# An antibody Fv against YodL-like protein

The target was YodL-like protein from Bacillaceae: MPLLEKIIRPKLLRSTYDVTIFQTPNYGEEKGYEKVYRISVEANNHEEALYQTFRTFNVPDLVPKDYQGRYIATRDIVFIDEGRRGHFYYRLQSNGWKRVNRIVIH

The starting Fv, numbered sequentially along each chain, was: VH: QVQLVQSGAEVKKPGASVKVSCKAFGYIFTNYRIHWVRQAPGQGLEWVGWISPKSGSTNYAQKFQGRVTMTRDTSISTAYMELSRLRSDDTAVYYCARIDHKRLNLEIWGQGTMVTVSS VL: DIQMTQSPSSVSASVGDRVTIACRASESIQISLNWYQQRPGKAPQLLIYAASYLQSGVPSRFSGSGSGTDFTLTINSLQPEDFATYYCQQYLSNPLTFGGGTKLEIK

Co-folded model of the target and the binder:
């Protein structure tokens, strides 16, 4: 029997990503990150998950009612937890998201 | 009623210093940063910096680094901006404004303090 | 720093006119843009946040649109109290930066 290969389709490849937002207490600070929110995000890949996360926390009508953080801005960090597949930290910069080392937040 | 009330107009000579006050009313002073923004006559808005009343930490625009000092007195809910070694091009209205720490906008502004630097 | 450029620097219009004011960011700020109105001798007042959302108490004749680098403030049916200077301001990155302003004058 032939091996069933994973069929890649745009909508059929959506995963549920475990996303955590880290922010400094004040906008413009460089250290002292705190966990401010954790949410599941459906997306095809990390790039889409980060985009959906930015929208969810910047579009006023989409922001969860219990969100106590600020609108996501540069230097804010999004953590994507894939368990055994890895731990991925991304820092927002003016030209997009950059993968960073966990040490940035401690 | 949330408001910011600033000290009165100042006339200074070049080389002097000025200290502008900004008293907060109607909210918990330590919960919100205070931004300082100035406007020279007939000109646009120029950001000077911010102070966190809770921690006292500050962030200054590069242009003002070394000449500006921002402080606060939490017991009287008042923020201060001191600008030293004044020059004629420091003549401006100086505003304090409270940032909304969630929306990152300057919703509440003081009435402004005119600082005139002339010989 | 993200530079904000407004155009025109001034515009003359009559009561009842429709006016548009442009704001351009030097790099994408997505929707992280505020608009302020400053009447002569007064402090600026927040008008629009998140590019297109009206602040409480702002008349519906004001609207904002755009994302990325190009933004527009529109005032439908100008009223006498709308003659003021308008500023855009980005908040995606520290430091906060303002456009140069657009002065709206009565014709």
């Amino acid at each position: 029997m032939p091996l069933l290969e994973k069929i890649i389709r745009p909508k059929l490849l959506r995963s549920t990503y475990d996303v955590t937002i880290f922010q400094t207490p004040n906008y413009g600070e460089e250290k002292g990150y705190e966990k401010v929110y954790r949410i599941s995000v459906e997306a095809n890949n990390h790039e889409e998950a980060l985009y959906q996360t930015f929208r969810t926390f910047n579009v006023p009508d989409l922001v969860p009612k219990d969100y106590q953080g600020r609108y996501i801005a540069t230097r804010d960090i999004v953590f994507i937890d894939e368990g055994r597949r890895g731990h991925f930290y991304y820092r927002l910069q003016s030209n997009g998201w950059k993968r960073v080392n966990r040490i940035v937040i401690h | 009623q949330v408001q910011l009330v600033q000290s009165g107009a100042e006339v200074k000579k070049p080389g002097a210093s000025v200290k502008v006050s900004c008293k907060a009313f109607g909210y918990i002073f330590t919960n919100y940063r205070i931004h300082w923004v100035r406007q020279a006559p007939g000109q646009g808005l120029e950001w000077v910096g911010w102070i966190s009343p809770k921690s006292g930490s500050t962030n200054y625009a590069q242009k003002f680094q070394g000449r500006v000092t921002m402080t606060r007195d939490t017991s009287i809910s008042t923020a201060y901006m001191e600008l030293s070694r004044l020059r004629s091009d420091d003549t401006a209205v100086y505003y304090c404004a409270r940032i909304d720490h969630k929306r990152l906008n300057l919703e509440i502004w003081g009435q402004g303090t005119m600082v005139t630097v002339s010989s | 720093d993200i530079q904000m450029t407004q155009s025109p620097s001034s515009v003359s219009a009559s009561v009842g006119d429709r006016v548009t004011i442009a704001c351009r960011a030097s790099e994408s700020i997505q929707i992280s843009l505020n608009w302020y109105q400053q009447r002569p001798g007064k402090a600026p007042q927040l008008l629009i946040y998140a590019a297109s959302y009206l602040q409480s108490g702002v008349p519906s004749r004001f609207s904002g649109s755009g994302s990325g680098t190009d933004f527009t403030l529109t005032i439908n049916s100008l009223q006498p109290e709308d003659f003021a200077t308008y500023y855009c301001q980005q908040y995606l990155s520290n430091p906060l930066t303002f456009g140069g302003g657009t002065k709206l004058e009565i014709k």

All structures described here were predicted, and every effect on binding came from a computed assessment of the interface rather than from a measurement.

## The VH loops and CDR-L1

VH R103K changed an arginine in CDR-H3 that lay against target Y71. The variant was predicted to bind far worse than the starting Fv, which remained the template, the best design so far and the base for further mutations. No reliable bound arrangement emerged. Since lysine kept the positive charge, the loss probably reflected shape: arginine's flat guanidinium group can rest on an aromatic ring in a way that lysine's amine cannot.

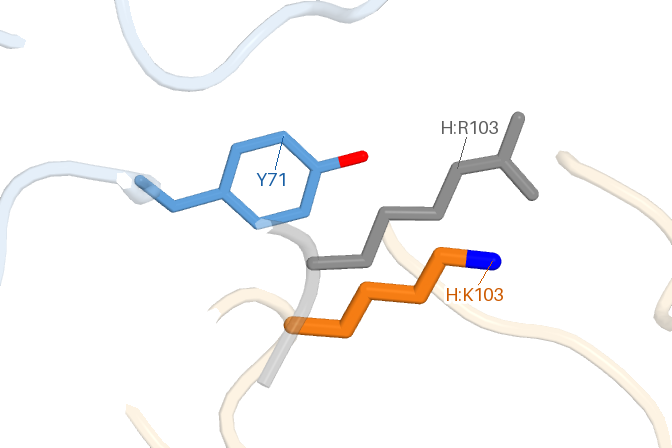
VH R103K is shown beside target Y71, with the old side chain in gray, the new one in orange and the target in blue. Dashes in these pictures mark polar contacts in a single prediction; the text goes by what most predictions agree on, which may be fewer bonds.

VL S28T+S32R altered two serines in CDR-L1, with S28 grazing target S94 and S32 just reaching target F54 and N58. The modelled interaction became much weaker, and the Fv could not be placed with confidence. A long, charged arginine may have been too much for the space at VL 32, although its effect could not be separated from that of the threonine.

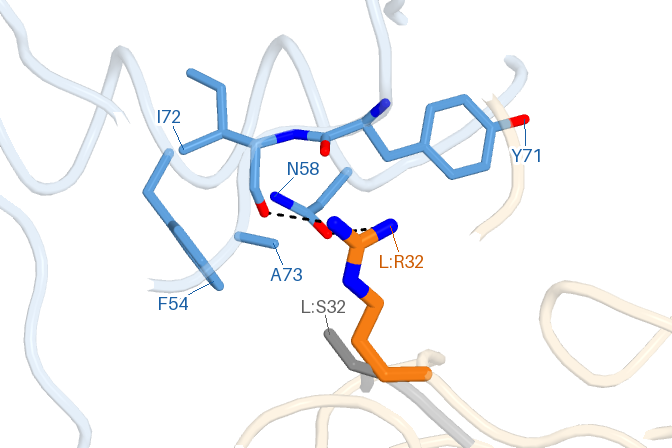
VL S32R is shown with target F54, N58, Y71, I72 and A73.

VH K102L+VL S32T paired a smaller change at that serine with one in CDR-H3. VH K102 had lain along target Q68 and hydrogen-bonded to it, while its backbone bonded to the backbone of target Y71. This variant came out far behind in the prediction, with no dependable structure for the complex. Leucine has no polar group to offer Q68, a plausible cause, but the added methyl at VL 32 could also have contributed.

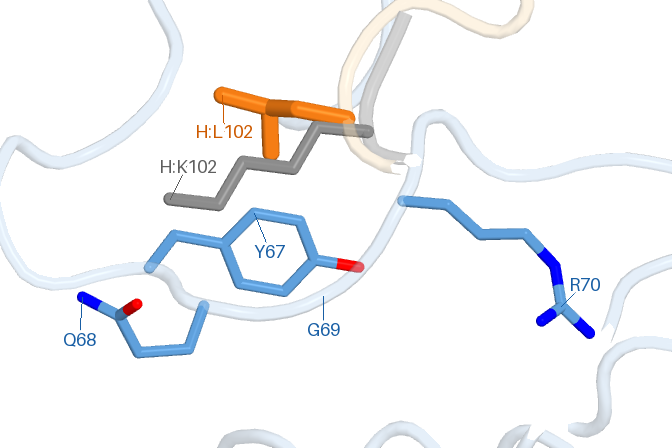
VH K102L is overlaid on the template's pose near target Y67, Q68, G69 and R70.

VH W50S replaced a CDR-H2 tryptophan that only brushed target N26, Y27 and E29. The mutation was predicted to destabilize the complex greatly. Serine made no lasting target contact, and target Y27 lost both its packing against VH R33 and a backbone hydrogen bond from VL S93. The large indole therefore seemed to support the site around Y27, a role its own light contacts understated.

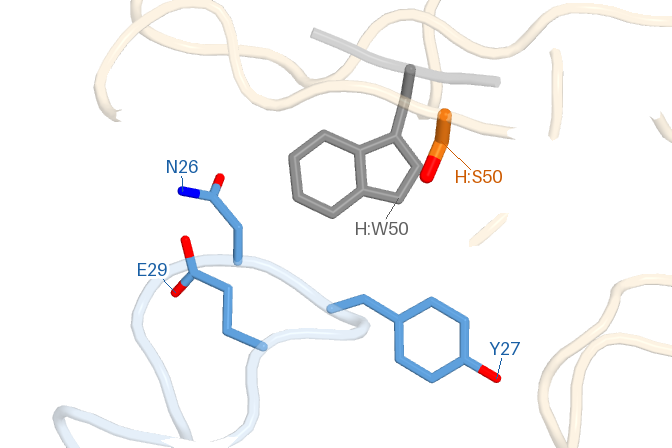
VH W50S is shown with target N26, Y27 and E29.

## CDR-L3 and CDR-H3

VL S93D introduced a negative charge into CDR-L3. The serine had touched and hydrogen-bonded to target T74, and its backbone had bonded to target Y27. The modelled interaction grew stronger, and this variant became the template. Aspartate kept the same contacts, so these alone did not explain the gain. Its carboxylate may have accepted a better hydrogen bond from T74 or benefited from the positive charge of neighboring target R75.

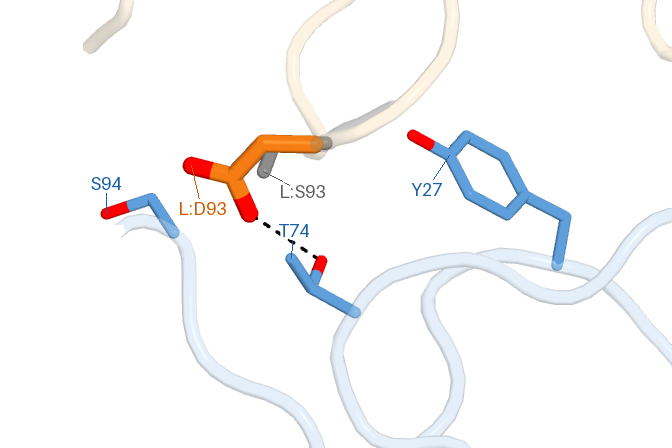
VL S93D is shown with target Y27, T74 and S94.

VH L104I+VL D93Q exchanged that aspartate for a longer, neutral amide and reshaped a CDR-H3 leucine that rested on target Y27 and R70. The pair was predicted to bind worse than the template. VH I104 kept both contacts and added target Y71, and VL L92 gained packing against target T74. VL Q93 still touched T74 but no longer hydrogen-bonded to it. Losing that bond and the charge may have outweighed the extra packing, though neither mutation was tested alone.

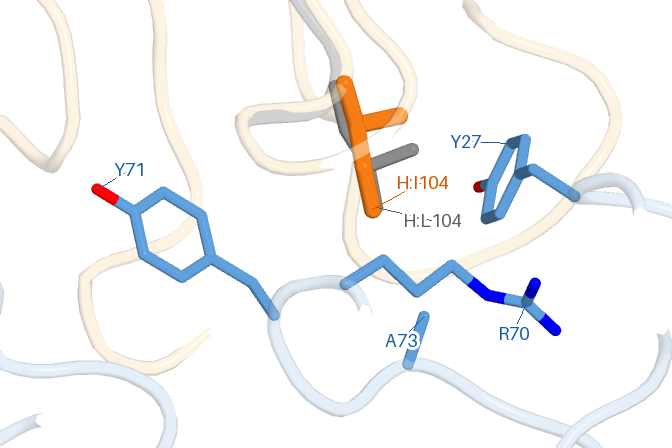
VH L104I is shown with target Y27, R70, Y71 and A73.

VH K102S shortened the lysine that engaged target Q68 and the backbone of target Y71. Predicted binding fell sharply, and no trustworthy bound pose was found. A small polar residue evidently could not stand in for lysine. Together with the earlier leucine variant, this suggested that the position needed both reach and a polar, perhaps positively charged, tip.

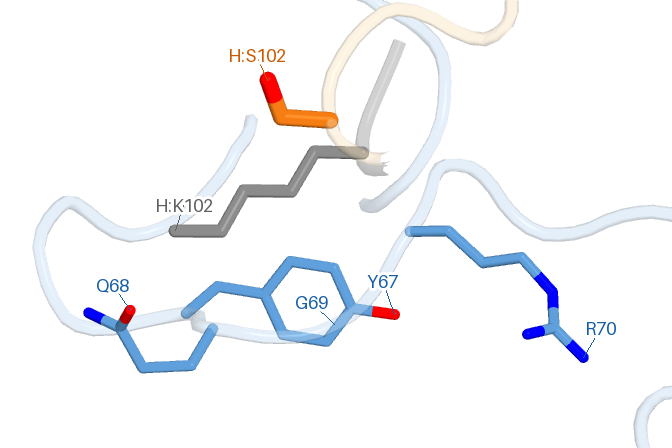
VH K102S is overlaid on the template's pose near target Y67, Q68, G69 and R70.

## The VL surface around CDR-L2 and CDR-L3

VL Y49F removed the hydroxyl from a framework tyrosine that sat against target P60. The prediction was essentially unchanged, and the template kept its tyrosine. Phenylalanine met P60 as well, which suggested that the ring supplied the useful contact.

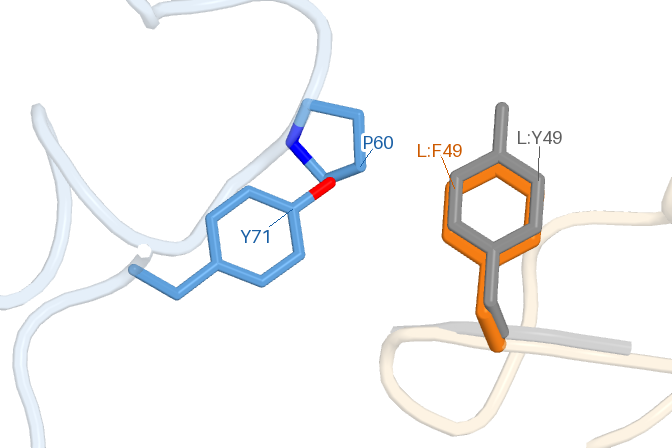
VL Y49F is shown with target P60 and Y71.

VL Y53I changed a CDR-L2 tyrosine that covered target P60 and D61 and hydrogen-bonded to D61. The variant fell far behind the template in the prediction, and its placement on the target was uncertain. Isoleucine lacks both the hydroxyl and the flat aromatic face that often suits proline, so this variant alone could not show which loss mattered.

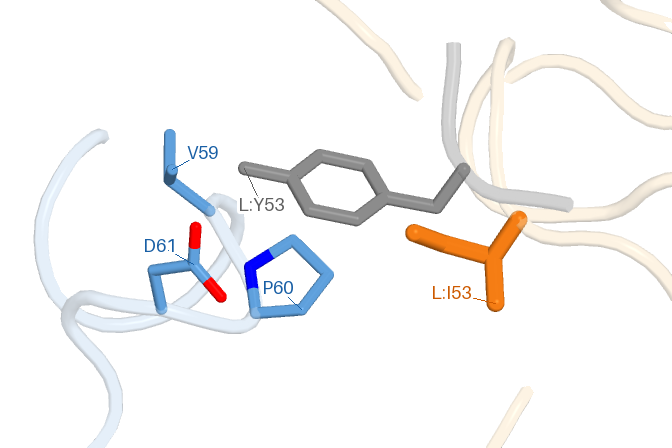
VL Y53I is shown with target V59, P60 and D61.

VL Y91L replaced a CDR-L3 tyrosine that leaned on target Y71 and bonded through its backbone to target Y27. A much weaker interaction was modelled, without a reliable geometry. Branched leucine probably fitted poorly where a flat ring had met Y71, despite being hydrophobic.

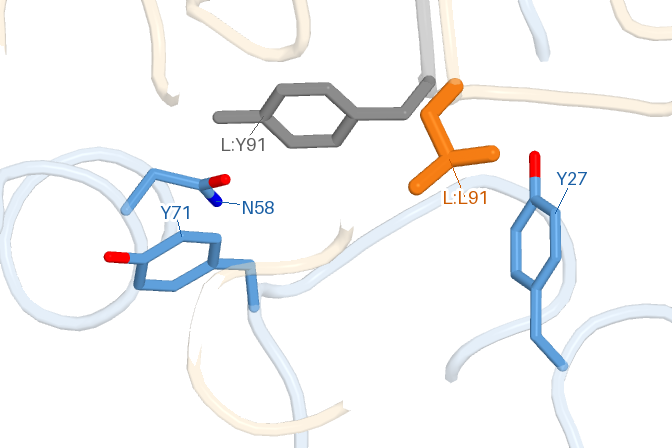
VL Y91L is overlaid on the template's pose near target Y27, N58 and Y71.

VL D93L put a nonpolar side chain of similar size in place of the aspartate that hydrogen-bonded to target T74. It was predicted to destabilize the complex severely, and no new contacts could be assigned with confidence. Serine and aspartate had both formed that bond, glutamine had not, and leucine's side chain could not. The series pointed to a need for a short polar residue at VL 93.

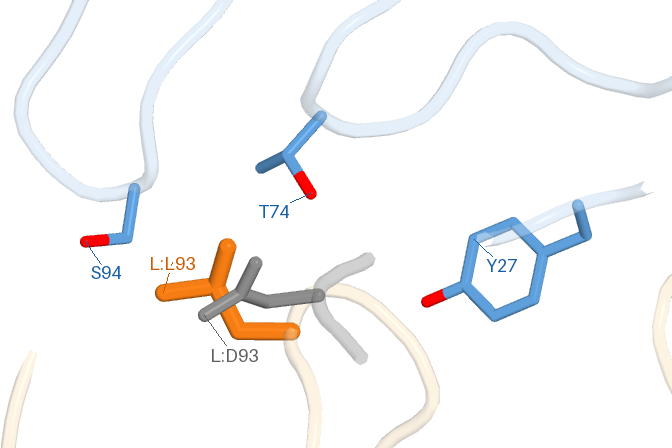
VL D93L is overlaid on the template's pose near target Y27, T74 and S94.

## The surroundings of target Y27, and CDR-L2

VH R33L+H101N changed two loops at once. In CDR-H1, R33 had contacted target N26 and Y27 and hydrogen-bonded to the Y27 backbone, while H101 in CDR-H3 had only skimmed target R70. The variant came out ahead in the prediction, and both mutations joined VL S93D in the template.

VH L33 retained only the N26 contact, VH N101 lightly touched N26 and R70, and VH W50 gained packing against target G28. These contacts did not readily explain the improvement, since a hydrogen bond had disappeared. Removing arginine may have spared the cost of burying a charge or given W50 room to settle, but the credit belonged to the pair.

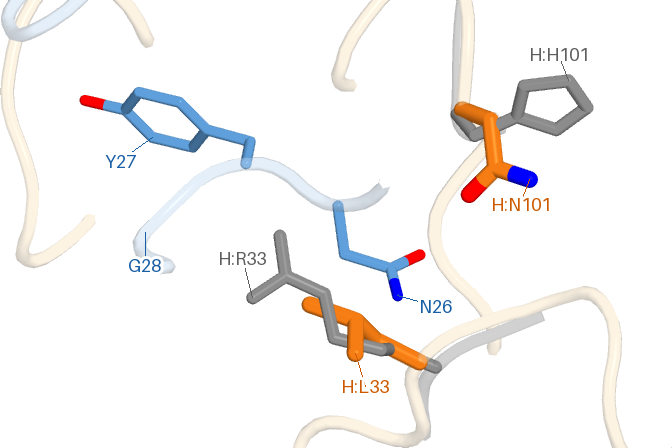
VH R33L+H101N is shown with target N26, Y27 and G28.

VL S52A took the hydroxyl off a CDR-L2 serine that had no persistent contact with the target. Predicted binding stayed about level, and the mutation was not kept. Alanine also stood clear of the target, which probably explained the indifference.

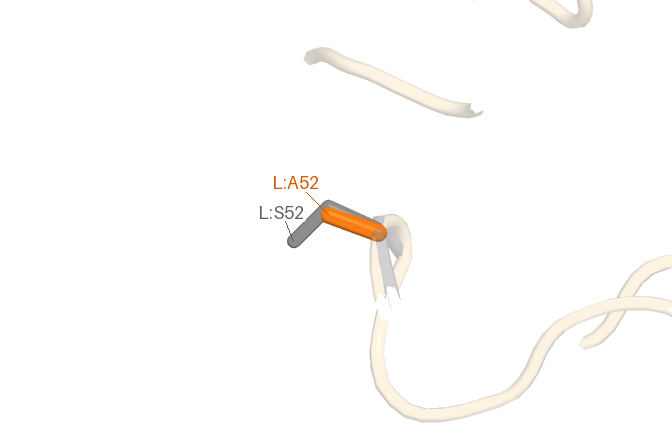
VL S52A is shown with no target residue close enough to be drawn.

VL Y91G removed the whole side chain of a tyrosine whose contact in the current template was with target Y71. The variant was predicted to bind worse. Glycine only grazed target A73. Although VL S32 gained a hydrogen bond to target N58, VH K102 lost its hold on target Q68, and VL D93 lost its backbone bond to target Y27. With leucine also disfavored, the ring seemed to help seat both CDR3 loops, beyond making its own contact.

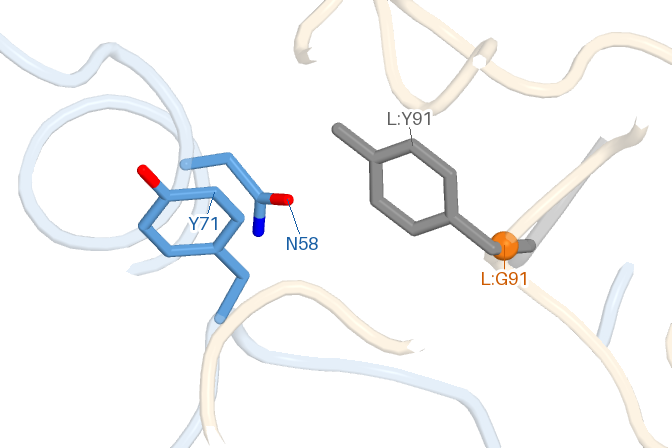
VL Y91G is shown with target N58 and Y71.

VL N94L replaced a CDR-L3 asparagine that lay against target Y27 and G28 and made a backbone hydrogen bond to Y27. The mutation was predicted to stabilize the complex and was carried into the template. Leucine kept only the packing on Y27, but its neighbors adjusted. VH W50 traded its contact with G28 for one with target N26 and hydrogen-bonded to the Y27 backbone, while VL Y91 regained its backbone bond to Y27. A nonpolar neighbor probably suited the target's tyrosine ring and helped it settle between VH and VL.

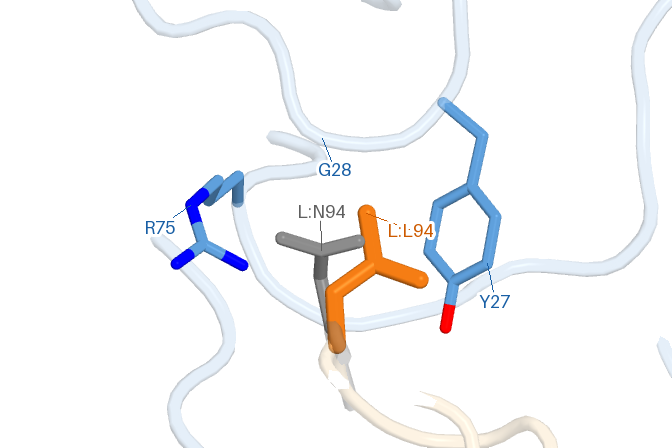
VL N94L is shown with target Y27, G28 and R75.

## The target loop from N58 to D61, and the base of CDR-H3

VL I31V trimmed one carbon from a CDR-L1 isoleucine that touched target N58 and V59. The modelled interaction was about as strong as before, and the template stayed as it was. Valine held on to N58 but no longer reached V59, so that contact apparently contributed little.

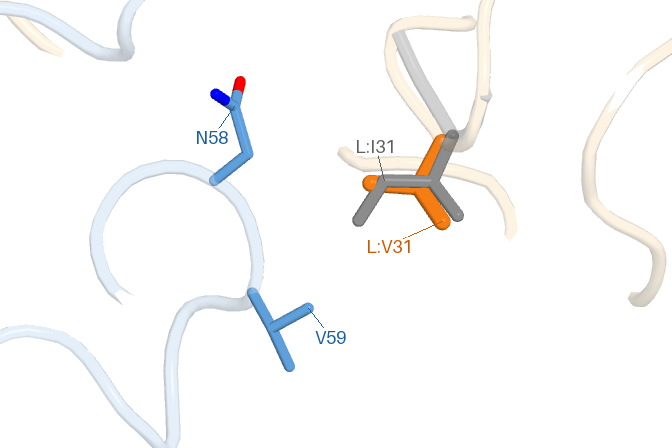
VL I31V is shown with target N58 and V59.

VL Y53F removed the hydroxyl from the tyrosine that rested on target P60 and D61 and hydrogen-bonded to the latter. The variant came out roughly even in the prediction and was not adopted. Phenylalanine lost the bond but preserved both packing contacts. Set beside the large loss with isoleucine, this suggested that the aromatic ring was the important feature at VL 53.

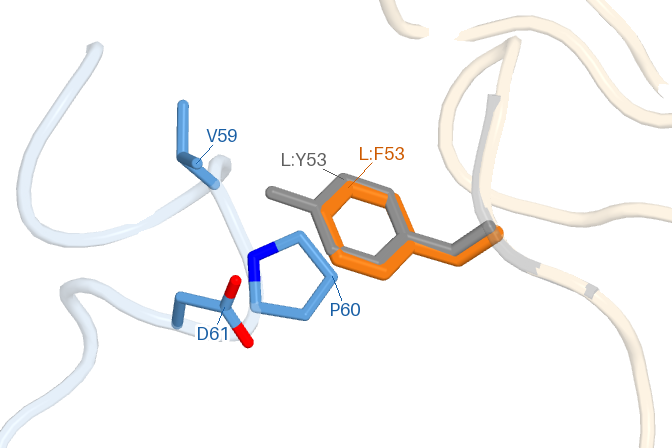
VL Y53F is shown with target V59, P60 and D61.

VH I99F+VL I31V enlarged a CDR-H3 residue that had no steady target contact, and again shortened the isoleucine beside target N58 and V59. Predicted binding hardly moved, and neither mutation was retained. VH F99 reached target Y27, while VL V31 again touched only N58. New packing also appeared between VH L104 and target Y71, VL L92 and target T74, and VL L96 and target Y27. However, VL L92 and D93 lost their backbone hydrogen bonds to Y27. Since the valine alone had been neutral, the added ring seemed to exchange polar contacts for packing with no net benefit.

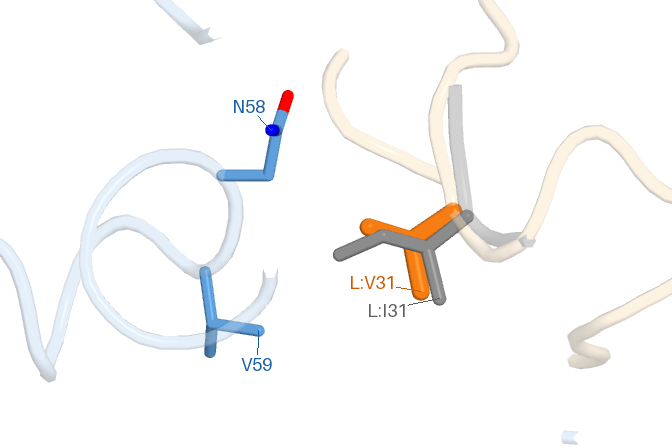
The VL I31V mutation of this pair is shown with target N58 and V59.

## The interface as a whole

The best design carried VH R33L+H101N and VL S93D+N94L. It was predicted to bind far better than the starting Fv, and its interface was modelled with confidence.

Its sequence was: VH: QVQLVQSGAEVKKPGASVKVSCKAFGYIFTNYLIHWVRQAPGQGLEWVGWISPKSGSTNYAQKFQGRVTMTRDTSISTAYMELSRLRSDDTAVYYCARIDNKRLNLEIWGQGTMVTVSS VL: DIQMTQSPSSVSASVGDRVTIACRASESIQISLNWYQQRPGKAPQLLIYAASYLQSGVPSRFSGSGSGTDFTLTINSLQPEDFATYYCQQYLDLPLTFGGGTKLEIK

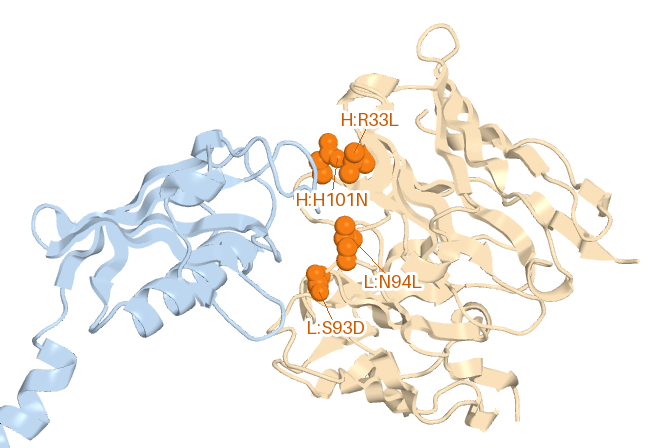
The whole final complex is shown with the target in pale blue, the binder in pale orange and the side chains that differ from the start as orange spheres.

The predictions favored a binder that enclosed target Y27 between VH and VL. That site used a bulky aromatic residue at VH W50, nonpolar packing from VH L104 and VL L94, and backbone hydrogen bonds from VL Y91, L92 and D93. Nearby, VH L33 and N101 were favored as a pair. VL 93 did best with a short acidic side chain, which in the final model hydrogen-bonded to target T74 and formed a salt bridge with target R75.

Around target Q68 and Y71, the predictions favored lysine at VH 102, arginine at VH 103 and the tyrosine ring at VL 91. At target P60, either tyrosine or phenylalanine served at VL 49 and VL 53. Small reductions in size were tolerated at VL 31 and VL 52.

The changes to avoid, by these predictions, were replacing either basic residue at VH 102 and 103, removing the rings at VH 50, VL 53 or VL 91, and placing a nonpolar residue at VL 93. Glutamine at VL 93 and larger residues at VL 32 also looked unfavorable, though they were tried only alongside other mutations. Extra packing brought no predicted gain in the variants where it came with the loss of CDR-L3 hydrogen bonds and no new ones formed, so the favored route was to improve the fit around Y27 while preserving the basic and aromatic anchors.